# Remodelling a Nanobody Interface on an Acyl-CoA Thioester Hydrolase

## The starting design

The target is an acyl-CoA thioester hydrolase, possibly a single domain of it, and the binder is a nanobody. Every structure and outcome described here is computed by a structure prediction model; none has been tested by experiment. Residues are numbered sequentially along each chain as shown.

Target: MEAKPCSASLAIKTTHVLPPDTNPYNTLFGGKLMAHLDDIAGIAAVKHANNPVVTASTDSVDFLAPVRVGQYISIEAFVTWTHNTSMEVFIRAITEDIKTGDRKACTTAFMTFVAIDENGKPISVPPVYPENEDEKMLHESAPLRANRREERRLNSKKLAETFGTTYRTEK

Starting design: QVQLVETGGGLVQPGGSLRLSCTASGFSSSYKYSTWYRQAPGKQRELVAVIANSDGTANYTDSVRGRFTISRDNTKNMVYLQMNSLKPEDTAVYYCNVQSPGSWGQGTQVTVSS

Folding the sequences together gives this model.
């Protein structure tokens, strides 16, 4: 497979934060923000893979500032690193105040997607290469994040076994 | 299984326009993305456009950006591709997909030639 630059997967969405999407404190519901992150990250993954994708994990989401009613939020995502069938996506969200134009970085996230074929089985993806220093930093640090992701996955399996499928209220 | 039917292809002159349609029928499932792909003879299938079913956020491969528009009607389970300023290199069979295993249609042929 011919390698693709990080820029080939770039996806961006800008939206206006409106009252139905906010809590009583006039901030965007965390679940709604998470859905935006997943949507745009998945689009970036589809653009890279040229195949359908599924979310394998939400590796990290860091909320750095609140998102308030009346602000615009711009969410950017691109594939930073690949391994066989999986793609790591970096996402960042920036708010802009429509009255003042002030901008604030409000979220960074990493998510992992797996490309799938017509039978739902994992399929290989093209390699990705960085084109600038920021992308290179993300690309070169990705193996460390992948190791931490695998450790979390193994621990999550142990937790799932420990708690099983019996509801706590059925004891 | 979901069944997908692509329509709207045809022969057009360079600079022309076509609107492709994709209907999805069959088993109900939660689809997050709708996509258009194309495949020219002897080439690998390539993504053309993708749209998030939740809010209509769309993205395009560079070769079609500004010329093609993907859209979706969630109430009818329809996905569209408006193709403007068509070029000979757009000649291909076009396929839609709704991120469901086994859900590829037969495609619709688009031919751009003078």
């Amino acid at each position: 497979m011919e390698a693709k630059p990080c820029s080939a997967s770039l996806a961006i969405k800008t939206t206006h934060v409106l009252p139905p999407d906010t809590n009583p404190y006039n901030t965007l519901f965390g679940g709604k923000l998470m859905a935006h992150l997943d949507d745009i990250a998945g689009i970036a993954a589809v653009k890279h893979a040229n195949n359908p994708v599924v979310t394998a994990s939400t590796d990290s989401v860091d909320f750095l500032a609140p998102v308030r009613v009346g602000q615009y939020i711009s969410i950017e995502a691109f594939v930073t690193w690949t391994h066989n069938t999986s793609m790591e996506v970096f996402i960042r969200a920036i708010t802009e105040d429509i009255k003042t134009g002030d901008r604030k970085a409000c979220t960074t996230a990493f998510m992992t997607f797996v490309a799938i074929d017509e039978n739902g089985k994992p399929i290989s993806v093209p390699p990705v290469y960085p084109e600038n220093e920021d992308e290179k930093m993300l690309h070169e640090s990705a193996p460390l994040r992948a190791n931490r992701r695998e450790e979390r996955r193994l621990n999550s399996k142990k937790l799932a076994e420990t708690f099983g499928t019996t509801y706590r209220t059925e004891k | 299984q979901v069944q997908l039917v692509e329509t709207g292809g045809g022969l057009v002159q360079p600079g022309g326009s076509l609107r492709l349609s994709c209907t999805a029928s069959g088993f109900s499932s939660s689809y997050k993305y709708s996509t258009w792909y194309r495949q020219a003879p002897g080439k690998q299938r390539e993504l053309v456009a993708v749209i998030a079913n939740s809010d209509g956020t769309a993205n395009y491969t560079d070769s079609v950006r500004g010329r093609f528009t993907i859209s979706r009607d969630n109430t009818k389970n329809m996905v569209y591709l408006q193709m403007n300023s068509l070029k000979p290199e757009d000649t291909a069979v076009y396929y839609c997909n709704v991120q469901s295993p086994g859900s590829w249609g037969q495609g619709t042929q688009v031919t751009v030639s003078s």

The modelled nanobody sits on a target helix that offers acidic Asp38 and Asp39, then Gly42, Ile43, Val46 and Lys47. Strand residues such as Lys13 and the loops around Pro52 and Glu118 complete the site.

In CDR1, Lys32 forms a salt bridge with target Asp38, while Tyr33 hydrogen-bonds to that residue's backbone and lies against Asp39, Gly42 and Ile43. In CDR2, Val50 covers Ile43 and Val46, Ser54 hydrogen-bonds to Asp39, Asp55 pairs with Lys13, and Asn59 reaches Ile43 and Lys47. In CDR3, Gln99 contacts Pro52 and hydrogen-bonds to the backbone of Val53. Framework residues Tyr37, Leu47 and Trp104 add contacts at the edges. This design is the first incumbent.

## N97K

The mutation N97K, in CDR3, leaves the modelled interaction about as strong as before, so the incumbent stays. Asn97 only grazes target Pro52, whereas Lys97 rests against it more fully. A likely reason for the small effect is that proline offers lysine's charge no partner.

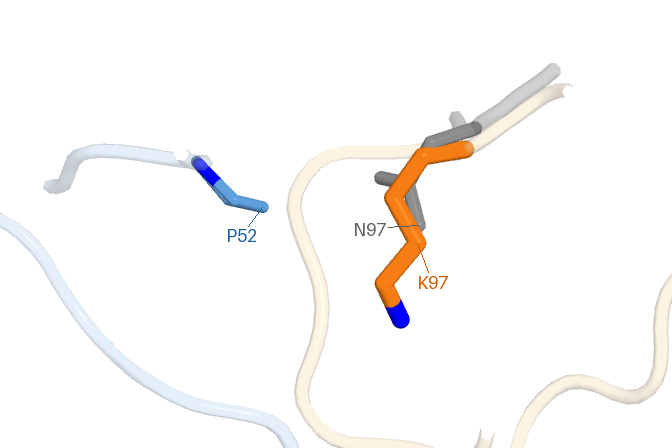
Close-up of N97K near target Pro52, with the old side chain in gray, the new one in orange and the target's residues in blue. These views use one predicted model apiece and draw its polar contacts as dashes; only those that persist from model to model count as bonds in the text.

## A52E and N59L

This mutant combines two CDR2 mutations, A52E and N59L, and its modelled interaction gets far weaker; the incumbent is kept. Ala52 sits against target Asp39, and Asn59 touches Ile43 and hydrogen-bonds to Lys47. The mutant has no reliable predicted placement, so its new contacts cannot be read. Glutamate would bring negative charge towards an aspartate, and leucine cannot replace the side-chain hydrogen bond; either could contribute.

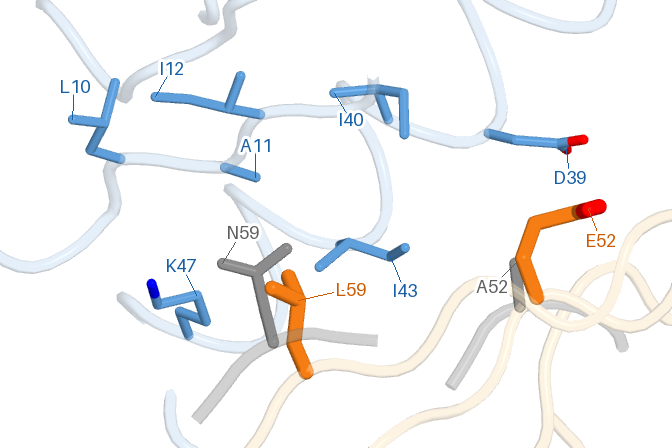
Close-up of A52E and N59L, with target residues including Asp39, Ile43 and Lys47.

## Y33L, V98L and G102S

With Y33L in CDR1 and V98L and G102S in CDR3, the modelled interaction gets stronger, and this mutant becomes the incumbent. Leu33 gives up tyrosine's hydrogen bond to the Asp38 backbone and its contact with Asp39, but stays against Gly42 and Ile43. Position 98 has no steady target contact before or after. Ser102 loses the backbone-to-backbone hydrogen bond that Gly102 makes with Glu118.

Elsewhere, Val50 loses its contact with Val46, while Lys32 gains a salt bridge with Asp39. That added charge pairing may help offset the losses, but the three mutations arrive together and none can be credited alone.

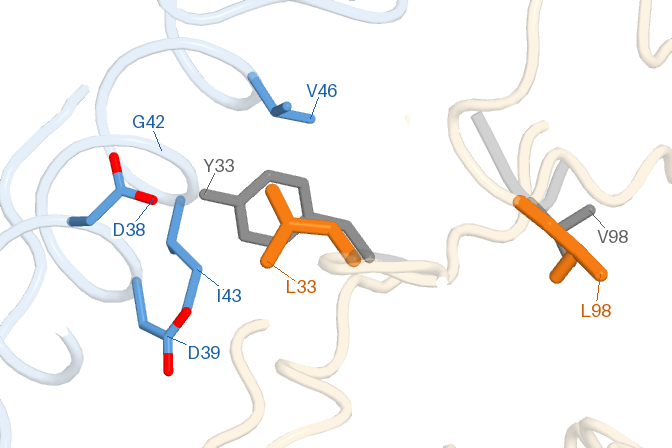
Close-up of Y33L and V98L, with target residues Asp38, Asp39, Gly42, Ile43 and Val46.

## S54G

The CDR2 mutation S54G makes the modelled interaction weaker, and the incumbent stands. Ser54 hydrogen-bonds to target Asp39; Gly54 has no steady target contact. Glycine has no side chain with which to make that bond, which probably accounts for the loss.

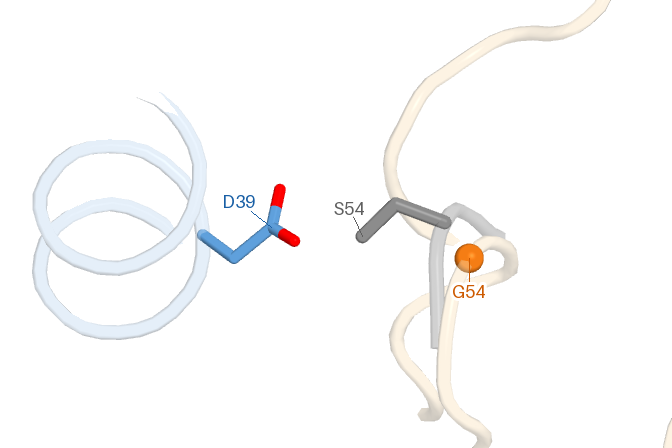
Close-up of S54G beside target Asp39.

## S54N

At the same position, S54N also gives a weaker modelled interaction, so the incumbent remains. Here the hydrogen bond to Asp39 survives, but the neighbouring salt bridge between binder Lys32 and Asp39 disappears. Asparagine is bulkier than serine and may disturb the shared use of this aspartate. Keeping the hydrogen bond is evidently not enough in the model.

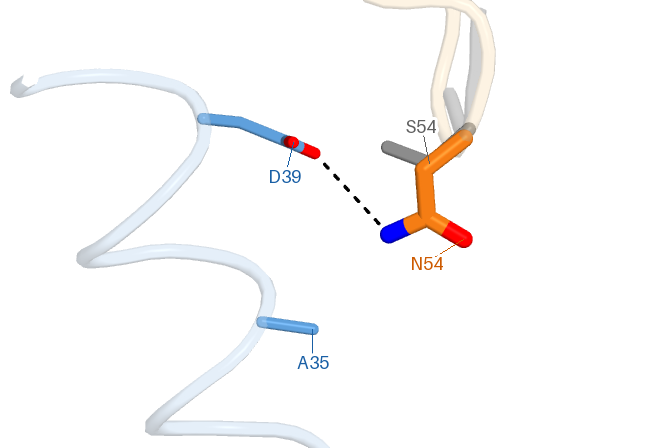
Close-up of S54N, with target residues Ala35 and Asp39.

## Q99N

Shortening a CDR3 side chain with Q99N makes the modelled interaction stronger, and the mutant is the new incumbent. Asn99 keeps both of glutamine's interactions: contact with Pro52 and a hydrogen bond to the Val53 backbone. What changes is framework residue Arg45, which now forms a salt bridge with target Glu118. This pairing of opposite charges may explain the gain, though how the shorter side chain brings it about is unclear.

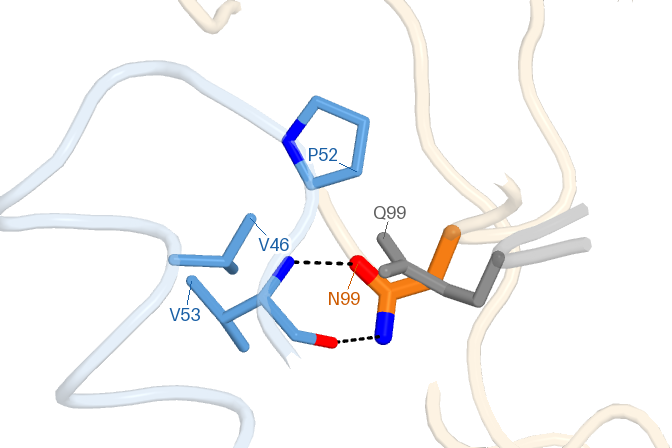
Close-up of Q99N, with target residues Val46, Pro52 and Val53.

## L33T

Replacing the CDR1 leucine through L33T makes the modelled interaction far weaker, and the incumbent holds. Leu33 lies against target Gly42, whereas Thr33 only brushes Ile43. Arg45 also exchanges its salt bridge with Glu118 for a hydrogen bond to Asn51. Threonine is smaller and more polar than leucine, so it probably fills this nonpolar patch less well.

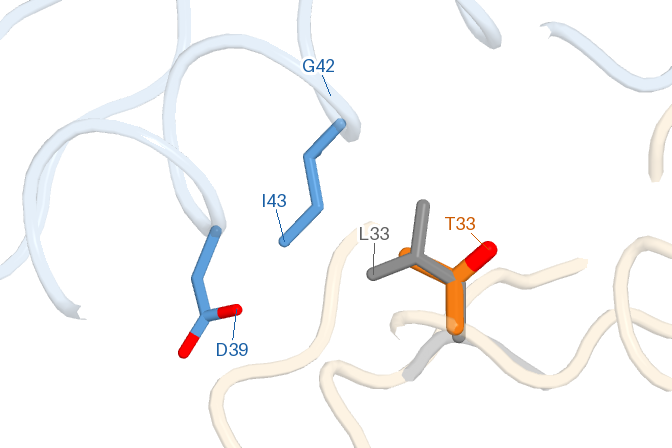
Close-up of L33T, with target residues Asp39, Gly42 and Ile43.

## N97S

The mutation N97S gives a far weaker modelled interaction, and the incumbent is retained. Asn97 makes only slight contact with Pro52, and the serine mutant has no dependable predicted placement. So large a drop from so small a contact is not explained by the interface.

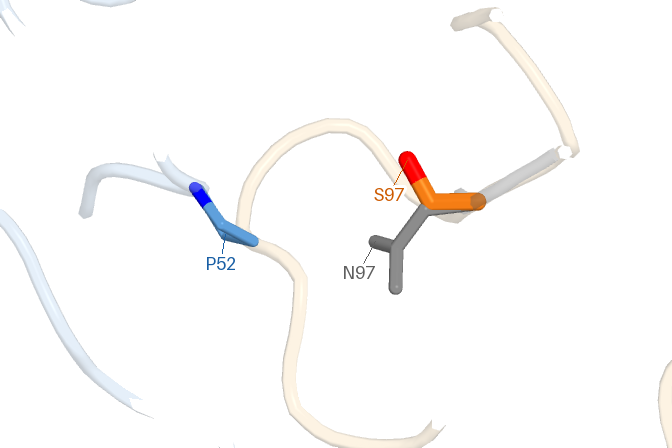
Close-up of N97S near target Pro52, with the mutant laid onto the earlier design's pose.

## N99I and P101R

Two CDR3 mutations, N99I and P101R, together make the modelled interaction far weaker, leaving the incumbent in place. Asn99 loses its contact with Pro52 and its hydrogen bond to the Val53 backbone; Pro101 loses its contacts with Ile116 and Gly120. Neither replacement finds a steady target contact. New contacts from Lys32 to Asp38 and from Thr57 to Lys13 do not compensate. Isoleucine's side chain cannot hydrogen-bond, which may be part of the problem, but the two effects cannot be separated.

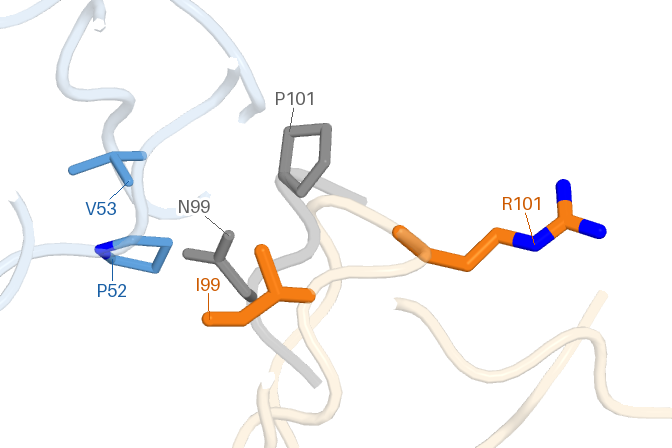
Close-up of N99I and P101R, with target residues Pro52 and Val53 and the old binder laid onto the new pose.

## L33G, V50G and N97Y

This mutant carries L33G, V50G and N97Y, and its modelled interaction gets far weaker; the incumbent continues. Before the change, Leu33 covers Gly42, Val50 covers Ile43 and Val46, and Asn97 just reaches Pro52. Afterwards no position can be trusted. Two glycines remove nonpolar side chains from the helix-facing surface, a plausible cause, though tyrosine's share is unknown.

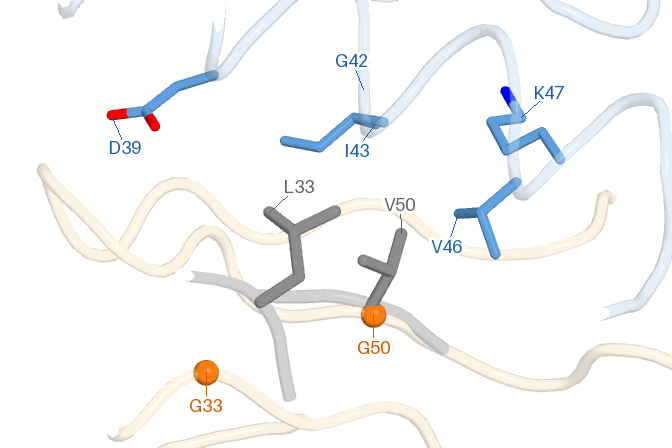
Close-up of L33G and V50G, with target residues Asp39, Gly42, Ile43, Val46 and Lys47 and the mutant laid onto the earlier design's pose.

## D55K, N59E and N99G

Combining D55K, N59E and N99G makes the modelled interaction far weaker, and the incumbent is unchanged. Asp55 forms a salt bridge with target Lys13; Lys55 merely skims Lys13 and His36. Glu59 keeps the contacts with Ile43 and Lys47 and gains a salt bridge with Lys47, while Gly99 loses contact with Pro52 and Val53. New contacts from Lys32 and Thr57 do not rescue the mutant. Placing lysine near lysine is a probable liability, but the blame may be shared.

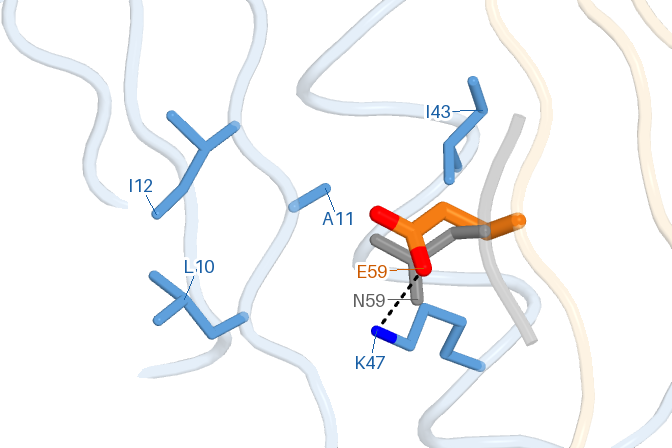
Close-up of N59E, with target residues Leu10, Ala11, Ile12, Ile43 and Lys47.

## T35W, D55W and S102N

The mutations T35W, D55W and S102N together leave the modelled interaction far weaker, so the incumbent stays. Trp35 gains contacts with Val46, Asn51 and Pro52, and Trp55 spreads over Lys13, Thr15, His36, Ile73 and Ile75. Position 102 still barely meets Glu118. Against these gains, the salt bridges from Asp55 to Lys13 and from Arg45 to Glu118 vanish, and Asn59 leaves Ile43. Lost charge pairing may outweigh the added aromatic surface.

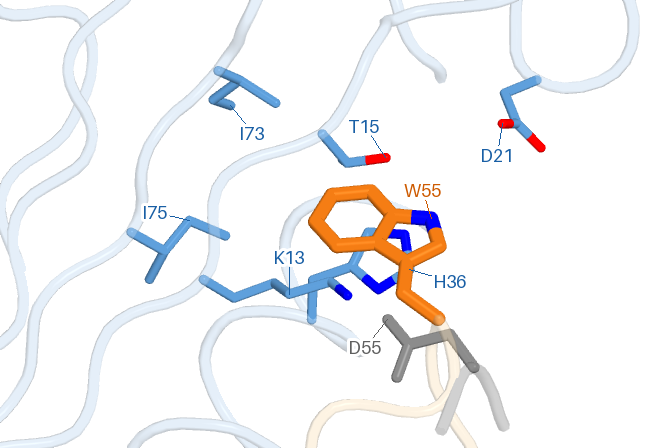
Close-up of D55W, with target residues including Lys13, His36, Ile73 and Ile75.

## N97W and N99Y

Pairing N97W with N99Y makes the modelled interaction far weaker, and the incumbent survives. Trp97 sits firmly against Pro52, but Tyr99 has no steady contact, so asparagine's hydrogen bond to the Val53 backbone is gone. Pro101 also leaves Ile116. Tyrosine's bulk may not fit where asparagine does, though the mutations are not tested apart.

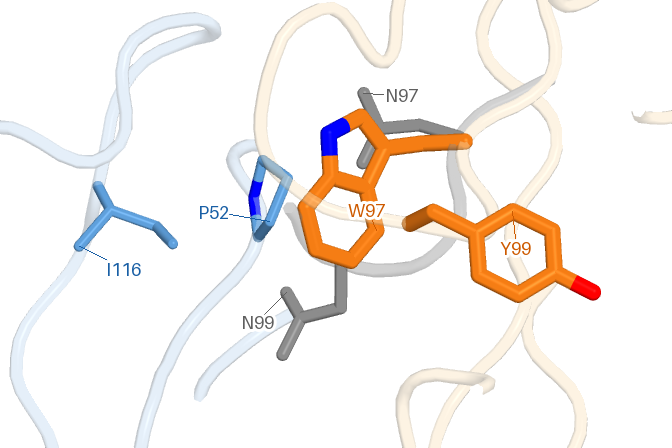
Close-up of N97W and N99Y, with target residues Pro52 and Ile116 and the old binder laid onto the new pose.

## T35R and N59F

With T35R and N59F, the modelled interaction becomes far weaker, and the incumbent is kept. Thr35 has only slight contact with Val46, while Asn59 touches Ile43 and hydrogen-bonds to Lys47. The mutant's placement is too uncertain to interpret. Phenylalanine's side chain cannot supply that hydrogen bond, one possible contributor.

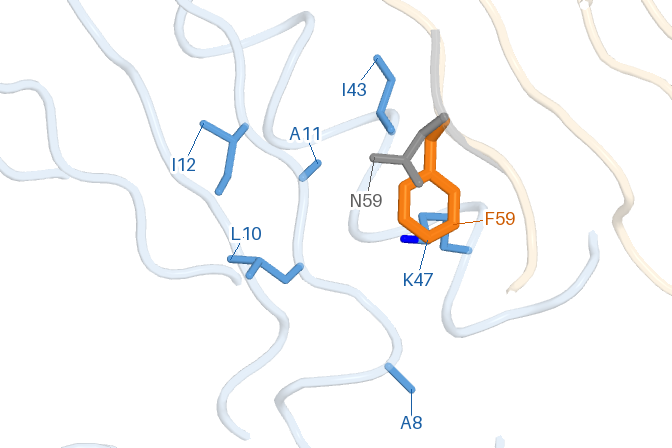
Close-up of N59F, with target residues including Leu10, Ile12, Ile43 and Lys47 and the mutant laid onto the earlier design's pose.

## S28T and S103D

The mutant with S28T in CDR1 and S103D in CDR3 has a stronger modelled interaction and becomes the incumbent. Neither position steadily touches the target, before or after. The one recorded gain is Pro101 settling against Pro52. Direct contacts therefore do not explain the improvement, and it cannot be assigned to either mutation.

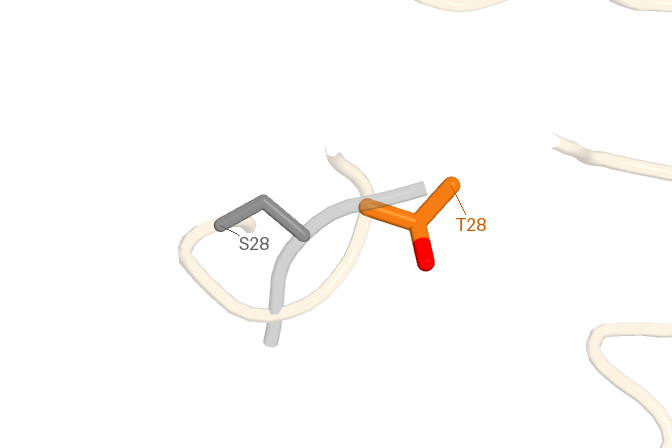
Close-up of S28T, with no target residue close enough to be drawn.

## A58S and N97K

Joining A58S to N97K gives a weaker modelled interaction, and the incumbent stays. Position 58 has no steady target contact in either version. Lys97 rests against Pro52, and Leu33 gains Ile43, but Pro101 and Trp104 both lose Pro52. Lysine may be crowding them off the proline, although this pair alone cannot show which mutation matters.

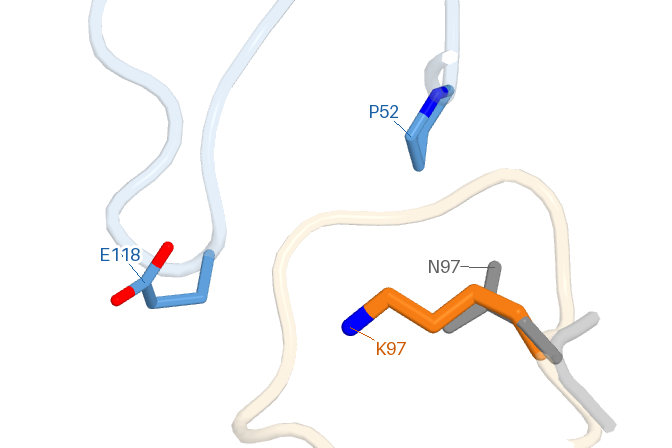
Close-up of N97K, with target residues Pro52 and Glu118.

## N97K alone in the current incumbent

Without A58S, N97K still makes the modelled interaction weaker, and the incumbent is retained. Lys97 now only grazes Glu118, and Pro101 and Trp104 again lose Pro52. A new backbone-to-backbone hydrogen bond between Ser102 and Glu118 does not make up for this. N97K is thus sufficient for a loss here, despite its neutral result in the starting design.

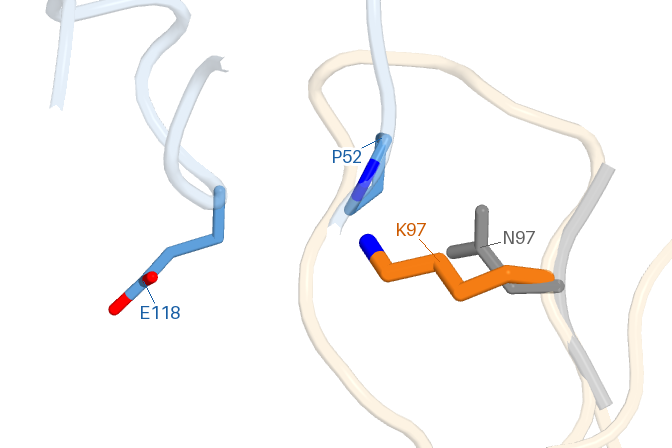
Close-up of N97K, with target residues Pro52 and Glu118.

## The final design

The best design is the mutant that introduced S28T and S103D, which also carries Y33L, V98L, G102S and Q99N. Its modelled interaction is far stronger than the starting design's, and its interface is predicted with confidence.

Final design: QVQLVETGGGLVQPGGSLRLSCTASGFTSSYKLSTWYRQAPGKQRELVAVIANSDGTANYTDSVRGRFTISRDNTKNMVYLQMNSLKPEDTAVYYCNLNSPSDWGQGTQVTVSS

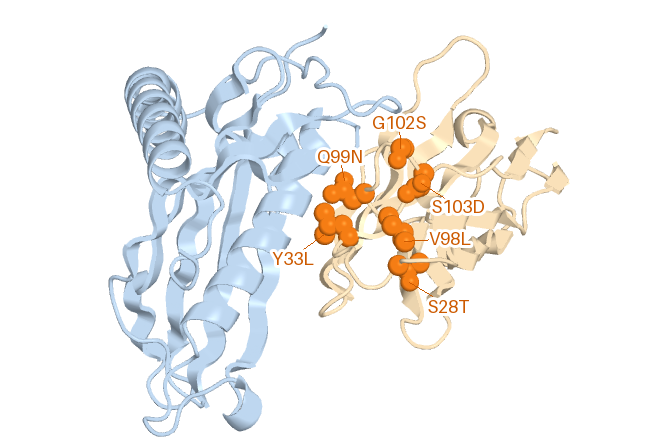
The whole final complex, with the target in pale blue, the binder in pale orange and the side chains that differ from the start as orange spheres.

## What this target wants from a binder

The predictions favor a positive charge at binder position 32, facing target Asp38 and Asp39, and a small hydroxyl side chain at 54: glycine loses the bond to Asp39, and asparagine keeps it but still weakens the result. At 33, leucine suits the Gly42 and Ile43 patch better than threonine; its advantage over tyrosine is less certain because other mutations came with it. Val50 appears useful on the same surface, though it is tested only in combination.

Asp55 complements Lys13, and Asn59 combines contact with Ile43 and a hydrogen bond to Lys47. Replacements at both positions appear only in far weaker combinations, so retaining them is the cautious choice. At 99, asparagine is favored over glutamine; isoleucine, glycine and tyrosine all lose its contacts, again alongside other mutations. Arg45 is worth preserving as a partner for Glu118, as are Pro101 and Trp104 against Pro52.

Asn97 deserves caution: serine is far worse, lysine is neutral at first and harmful later, and larger aromatics appear only in failing combinations. More contact at one position does not guarantee a stronger predicted interaction if neighbouring contacts are lost.